# Binder edits at the interface with a DUF192 domain-containing protein

The target is a DUF192 domain-containing protein from Myxococcota.

Target sequence: MASEAPPSAPPVAPGTCPKDPGGEGKLAHVRVGFPDARGTPSVDAELVTTSTQIERGLMYRMTMAEDAGMLFRLSERKEHTFWMHNTCLSLDMLFVEDDGLIVGVVERAAPLTDTIRSVGCPSKWVLEVNAGWARRHGVEPGQRLTIPSEARR

Starting binder sequence: NKGKAKFRNYLEDIDDAIEFVIEIGKEALEDKNEEIMVEAFSMYQGVYEHLRDRGDIEKAEKLKREFKEILEKFPKSPVIELALIEISQ

This is the structural model for those sequences.
């Protein structure tokens, strides 16, 4: 019995995404593995570590490759909050402890919404991927992902 | 400081989110920028609803009072009047 992914939110029409003000520099890429998930998938993630990079996140992006994502390295272990302000992709958000434990998943956050997303417990990392990615690969809280050593430096 | 709007995807914790919403509302008021005020009101609604859902009624009502005071000082227009009606419920 295959897991059925929920319908993706419709794409944002070209004229409704806020205009990118520019200024984003090139980001490092790291590979995040999912050894506990079906098929042991991995994500090619852009790594964001500075306040400016983290605050921008995936804002203004119109597309993202199927197995791409963004890995947020957060400075404190606490309950973090995100929203989808100026964010034109639909996303899954994986909240992760420093040792790789997935502590919560927000599925299919709708583009351009200001609803607060959090999972009620502390984390040190967040991985954002395309909406439905987590369900398609059987990723759920309690599994561990692998934070590569280059992401920790 | 040249009217730079600070929009961000990451809000830190809920207390930081509360402070951010009030900051944006005050900046919109100072600049008389209705478009930014409407965005700030949407952000306020998101934080308010989250606080209510978690049972933090004192923080929710404090946020509501503070944002309403900001909104009341803004020049009136049809969209601002609707926001005032909504926040007054």
């Amino acid at each position: 019995m295959a897991s059925e992914a929920p319908p993706s939110a419709p794409p944002v029409a070209p004229g409704t995404c806020p205009k990118d003000p520019g200024g984003e520099g090139k980001l490092a890429h790291v590979r995040v593995g999912f050894p506990d998930a079906r098929g042991t998938p991995s994500v090619d993630a852009e790594l964001v570590t500075t306040s400016t990079q983290i605050e921008r996140g995936l804002m203004y992006r119109m597309t993202m490759a199927e197995d791409a994502g963004m890995l947020f390295r957060l400075s404190e272990r606490k309950e973090h909050t995100f929203w989808m302000h100026n964010t034109c992709l639909s996303l899954d958000m994986l909240f992760v402890e420093d040792d790789g434990l997935i502590v919560g998943v927000v599925e299919r956050a709708a583009p351009l919404t200001d609803t607060i997303r959090s999972v009620g417990c502390p984390s040190k990392w967040v991985l954002e991927v395309n909406a439905g990615w987590a369900r398609r690969h059987g990723v759920e809280p309690g599994q561990r992902l692998t934070i590569p050593s280059e992401a920790r430096r | 400081n040249k009217g730079k709007a600070k929009f961000r995807n990451y809000l830190e914790d809920i207390d930081d989110a509360i402070e951010f919403v009030i900051e944006i509302g005050k900046e919109a008021l100072e600049d008389k920028n209705e478009e930014i005020m409407v965005e700030a009101f949407s952000m306020y609604q998101g934080v308010y609803e989250h606080l209510r859902d978690r049972g933090d009624i004192e923080k929710a009502e404090k946020l509501k009072r503070e944002f309403k005071e900001i909104l009341e000082k803004f020049p009136k227009s049809p969209v601002i009047e609707l926001a005032l009606i909504e926040i007054s419920q």

Binding has not been measured, and every structure and effect described here is a computational prediction.

## Position 10 in the binder's N-terminal loop

Trial 1 changes tyrosine 10 to asparagine, and the modelled interface deteriorates sharply. In the starting binder, which is the initial working design, Tyr10 lies against target Ile54, Leu74, His80 and Phe82 and hydrogen-bonds to His80. With asparagine, the binder has no reliable placement. A short amide probably cannot cover this largely nonpolar patch.

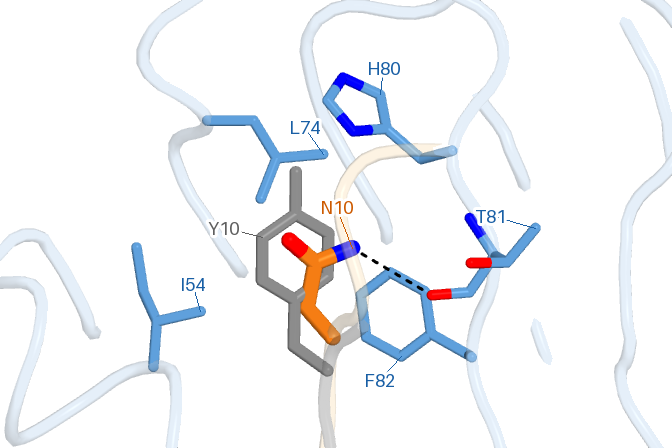
Tyrosine 10 to asparagine near target Ile54, Leu74, His80 and Phe82, with the old side chain gray, the new one orange and target residues blue. Here and below, any dashes link polar atoms that lie close in one sampled model; the text counts only contacts that most of the models share.

Trial 2, tyrosine 10 to serine, also scores far below the working design. Serine retains a hydroxyl but lacks the ring that gives tyrosine its reach and packing surface. The binding position becomes uncertain, suggesting that a hydroxyl alone is insufficient.

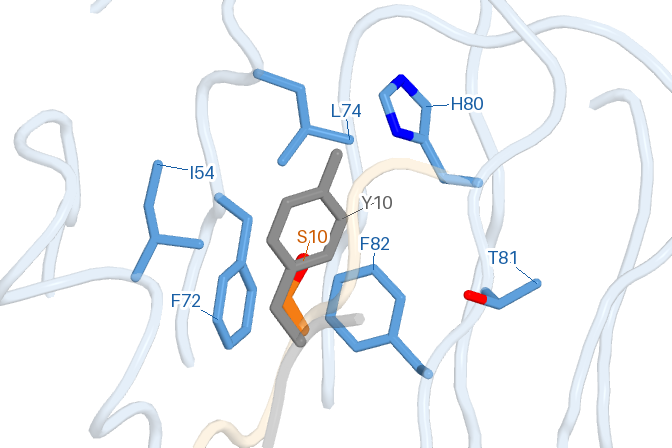
Tyrosine 10 to serine, with target Ile54, Phe72, Leu74, His80 and Phe82.

## The second helix and the neighbouring loop

Trial 3 combines methionine 43 to phenylalanine with histidine 50 to phenylalanine, and the predicted effect is strongly negative. Both sit on the binder's second helix, where Met43 rests on target Trp83 and His85, and His50 on target Ile116. The variant yields no dependable complex. A rigid ring may fit poorly where flexible methionine did, but either edit could be responsible.

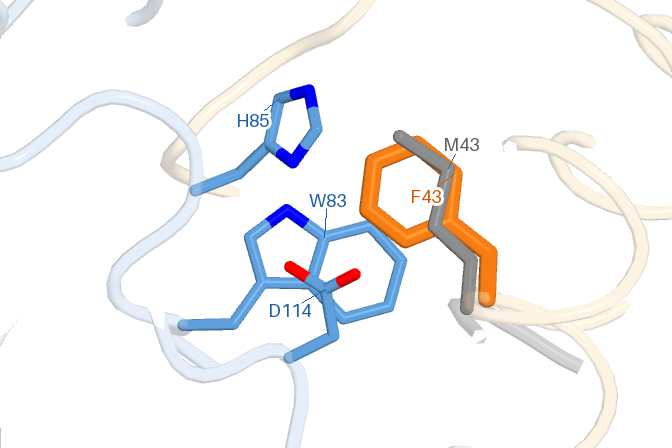
Methionine 43 to phenylalanine beside target Trp83, His85 and Asp114.

Back in the loop, trial 4 changes tyrosine 10 to glutamate and is predicted to diminish binding greatly. No clear binding arrangement emerges. Glutamate removes the aromatic surface, as asparagine and serine do, and would also bring a charge close to target Ile54, Leu74 and Phe82.

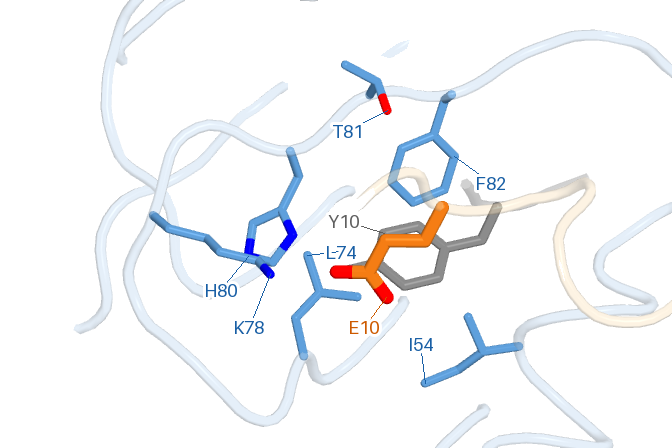
Tyrosine 10 to glutamate, with target Ile54, Leu74, Lys78, His80 and Phe82.

In trial 5, glutamate 39 to arginine accompanies methionine 43 to phenylalanine, a pair expected to hurt considerably. Binder Glu39, also on the second helix, only grazes target His85 and Asp114, and the variant cannot be positioned with confidence. Phe43 is shared with trial 3 and is therefore a suspect, although it is never tested alone.

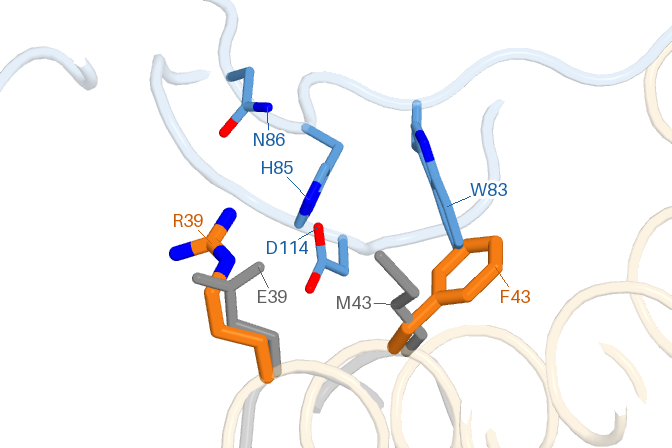
Glutamate 39 to arginine and methionine 43 to phenylalanine, overlaid on the working design's pose near target Trp83, His85 and Asp114.

Trial 6 makes two edits, asparagine 9 to lysine and phenylalanine 20 to isoleucine, and scores far below the working design. In the binder's loop, Asn9 forms backbone hydrogen bonds with target Glu55 and Trp83, touches Met59, and makes further hydrogen bonds to Thr87 and the Trp83 backbone. Phe20, on the first helix, lies against the same tryptophan. The variant has no trustworthy pose, which could reflect the loss of the amide, the ring or both.

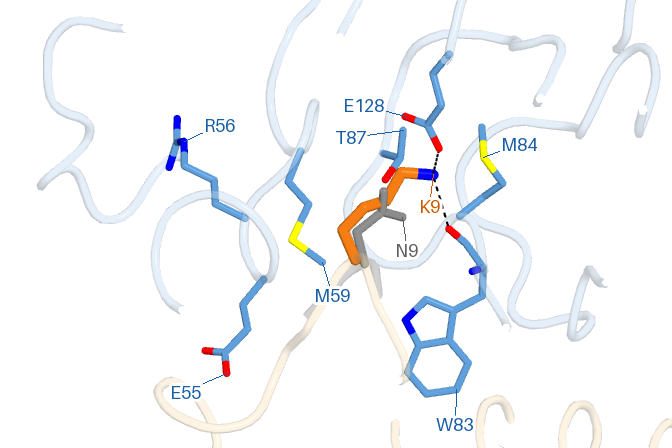
Asparagine 9 to lysine among target Glu55, Met59, Trp83, Thr87 and Glu128.

With histidine 50 to serine in trial 7, the modelled interface deteriorates severely. The binder's placement is unresolved after this single edit. Serine is probably too small to cover target Ile116 as the histidine ring does, although size would not explain any harm from phenylalanine here in trial 3.

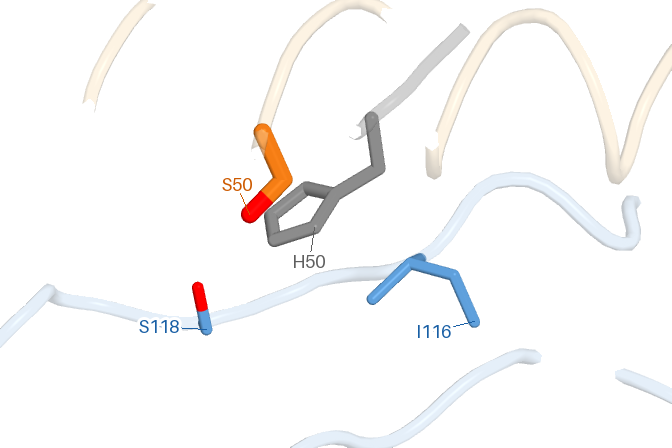
Histidine 50 to serine beside target Ile116 and Ser118.

Trial 8 pairs asparagine 9 to histidine with tyrosine 10 to glutamate, and the predicted effect is large and negative. No credible complex forms to replace these loop residues' original contacts. Glu10 alone has a similar result, so the trial shows only that His9 does not rescue it.

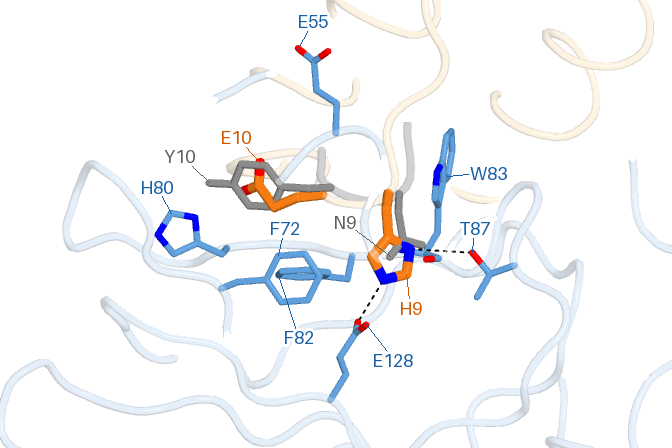
Asparagine 9 to histidine and tyrosine 10 to glutamate, with target Glu55, His80, Phe82, Trp83 and Thr87.

## The surface around target Trp83

Trial 9 changes phenylalanine 20 to tyrosine and is predicted to boost binding substantially. Like phenylalanine, Tyr20 lies against target Trp83, and its added hydroxyl has no evident partner on the target. Elsewhere, binder Glu39 gains a hydrogen bond to target His85, while binder Asn9 loses those to target Thr87 and the Trp83 backbone, though its backbone pairing remains. These shifts do not readily explain so large a gain. Tyr20 enters the working design.

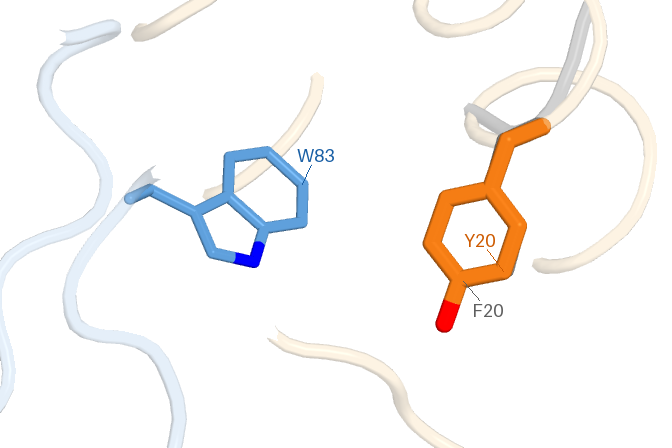
Phenylalanine 20 to tyrosine beside target Trp83.

Trial 10 introduces phenylalanine 7 to proline and asparagine 9 to glutamine, and the modelled interface improves. Whereas binder Phe7 lay against target His85, Pro7 meets target Met59. Binder Gln9 keeps the backbone bonds to target Glu55 and Trp83 and the contact with Met59. It adds packing against Phe82 and hydrogen bonds to Glu128 and the Leu58 backbone, while binder Glu39 loses its contacts with target His85.

The longer amide plausibly reaches partners that asparagine cannot, and proline may stiffen the loop, but their contributions cannot be separated. Both edits are carried forward.

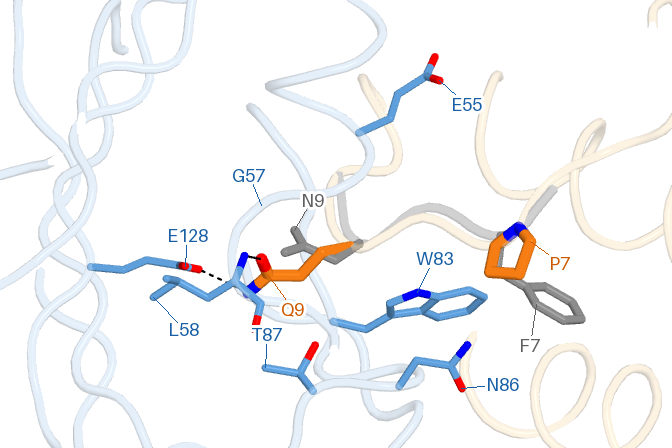
Phenylalanine 7 to proline and asparagine 9 to glutamine, with target Glu55, Leu58, Trp83, Thr87 and Glu128.

Trial 11, glutamine 9 to arginine with serine 42 to alanine, is expected to hurt badly. It leaves the binder without a well-defined pose. Arginine could in principle pair with target Glu128 but may be too bulky for the space Gln9 occupies. Alanine, on the second helix, cannot make the hydrogen bond from binder Ser42 to target Asp114, so either edit may account for the decline.

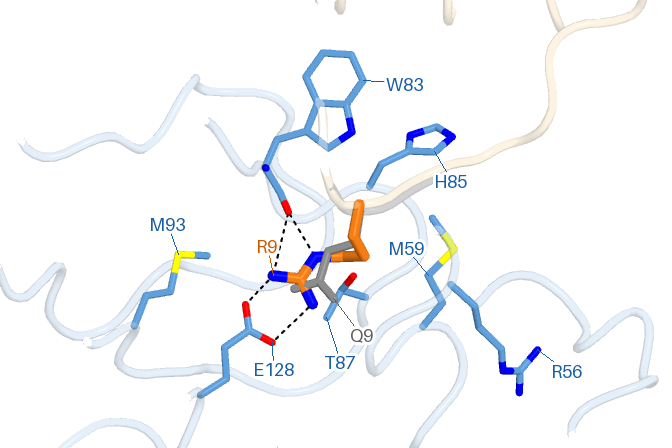
Glutamine 9 to arginine near target Met59, Trp83, Thr87, Met93 and Glu128.

Leucine 11 to tyrosine, the edit in trial 12, scores far below the working design. Binder Leu11 pairs its backbone with target Thr81 and sets its side chain against Thr81 and Trp83. With tyrosine, the model cannot place the binder reliably. The site appears to suit leucine's size and nonpolar shape, and a larger ring may disturb the backbone pairing.

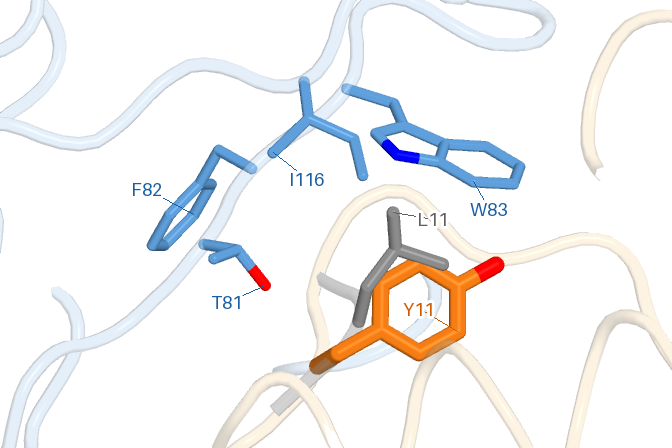
Leucine 11 to tyrosine, with target Thr81, Phe82, Trp83 and Ile116.

Trial 13 combines glutamine 9 to leucine with leucine 11 to aspartate and is predicted to diminish binding sharply. The resulting arrangement is too uncertain to assign contacts. Leu9 lacks the amide that bonds to target Leu58 and Glu128, and Asp11 puts a charge where leucine packed against target Trp83. Both are plausible causes, and the working design is unchanged.

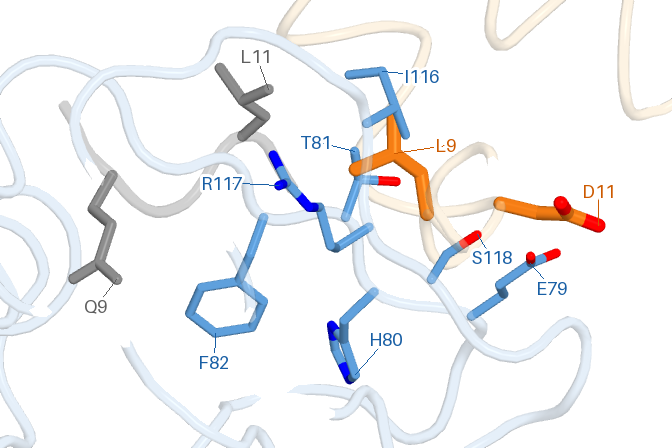
Glutamine 9 to leucine and leucine 11 to aspartate, overlaid on the working design's pose with target His80, Thr81, Phe82 and Ile116.

## The periphery and centre of the interface

In trial 14, isoleucine 24 to valine and aspartate 56 to glutamate together have a positive predicted effect. Binder position 24 is in the first helix and position 56 in a loop after the second, and neither makes persistent contact with the target before or after. Binder Arg54 gains a hydrogen bond to target Ser118. A small adjustment of the helices could be responsible, but the contacts do not show how, or which edit matters. Both join the working design.

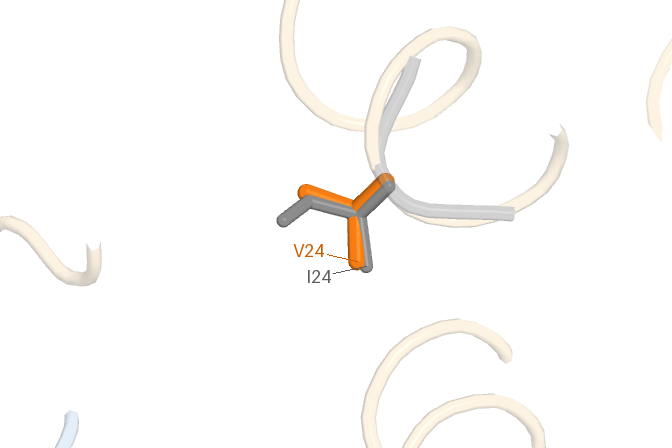
Isoleucine 24 to valine, with no target residue near enough to be drawn.

Trial 15 changes tyrosine 10 to valine, and the modelled interface deteriorates greatly. The binder does retain a defined pose, with Val10 against target Ile54, Phe82 and now Phe72. However, this position loses its packing on target Leu74 and its packing and hydrogen bond with His80. Binder Gln9 also stops packing on target Phe82, and binder Leu11 on target Thr81.

There are some gains: backbone hydrogen bonds from binder Leu11 and Glu12 to target Thr81 and His80, respectively, and packing of binder Met43 on target Asp114. Binder Glu12 also no longer sits near the like charge of target Glu55. These do not compensate, suggesting that nonpolar character alone cannot replace tyrosine's size and hydrogen bonding. The edit is not kept.

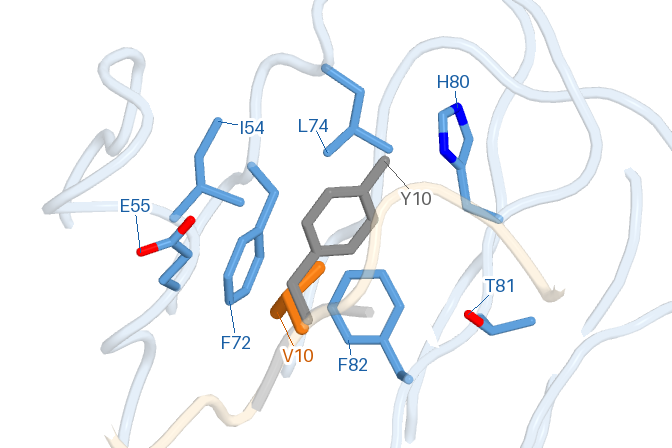
Tyrosine 10 to valine, with target Ile54, Phe72, Leu74, His80 and Phe82.

## The resulting interface

The best design is the working design from trial 14, which carries Pro7, Gln9, Tyr20, Val24 and Glu56. It scores far above the starting binder, and its interface is predicted with confidence.

Final binder sequence: NKGKAKPRQYLEDIDDAIEYVIEVGKEALEDKNEEIMVEAFSMYQGVYEHLRDRGEIEKAEKLKREFKEILEKFPKSPVIELALIEISQ

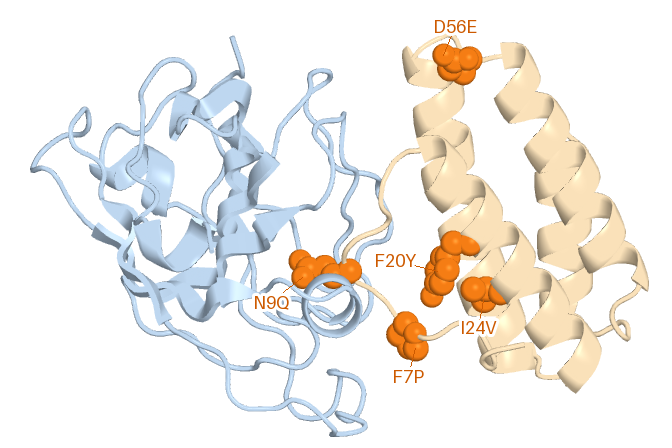
The final complex, with the target pale blue, the binder pale orange and side chains that differ from the start as orange spheres.

The predictions favor a binder loop whose backbone, at positions 8, 9, 11 and 12, hydrogen-bonds to target Glu55, Thr81 and Trp83. Tyrosine is preferred at binder position 10, spanning target Ile54, Leu74, His80 and Phe82. Glutamine at 9, introduced together with proline at 7, provides a neutral amide that reaches target Glu128 and the Leu58 backbone. Around target Trp83, the favored binder residues are leucine at 11, tyrosine at 20 and methionine at 43. Binder His50 and Val47 cover target Ile116, and binder Ser42 bonds to target Asp114.

Salt bridges flank these contacts, though none is tested directly. Binder Arg8 pairs with target Glu55, binder Asp13 and Asp16 with target Lys78, and binder Arg54 with target Glu79.

The predictions argue most clearly against smaller or charged residues at binder position 10, tyrosine at 11 and serine at 50. Phenylalanine at 43, aspartate at 11, and lysine, arginine, histidine or leucine at 9 also warrant caution, although each fares poorly only in the company of another edit.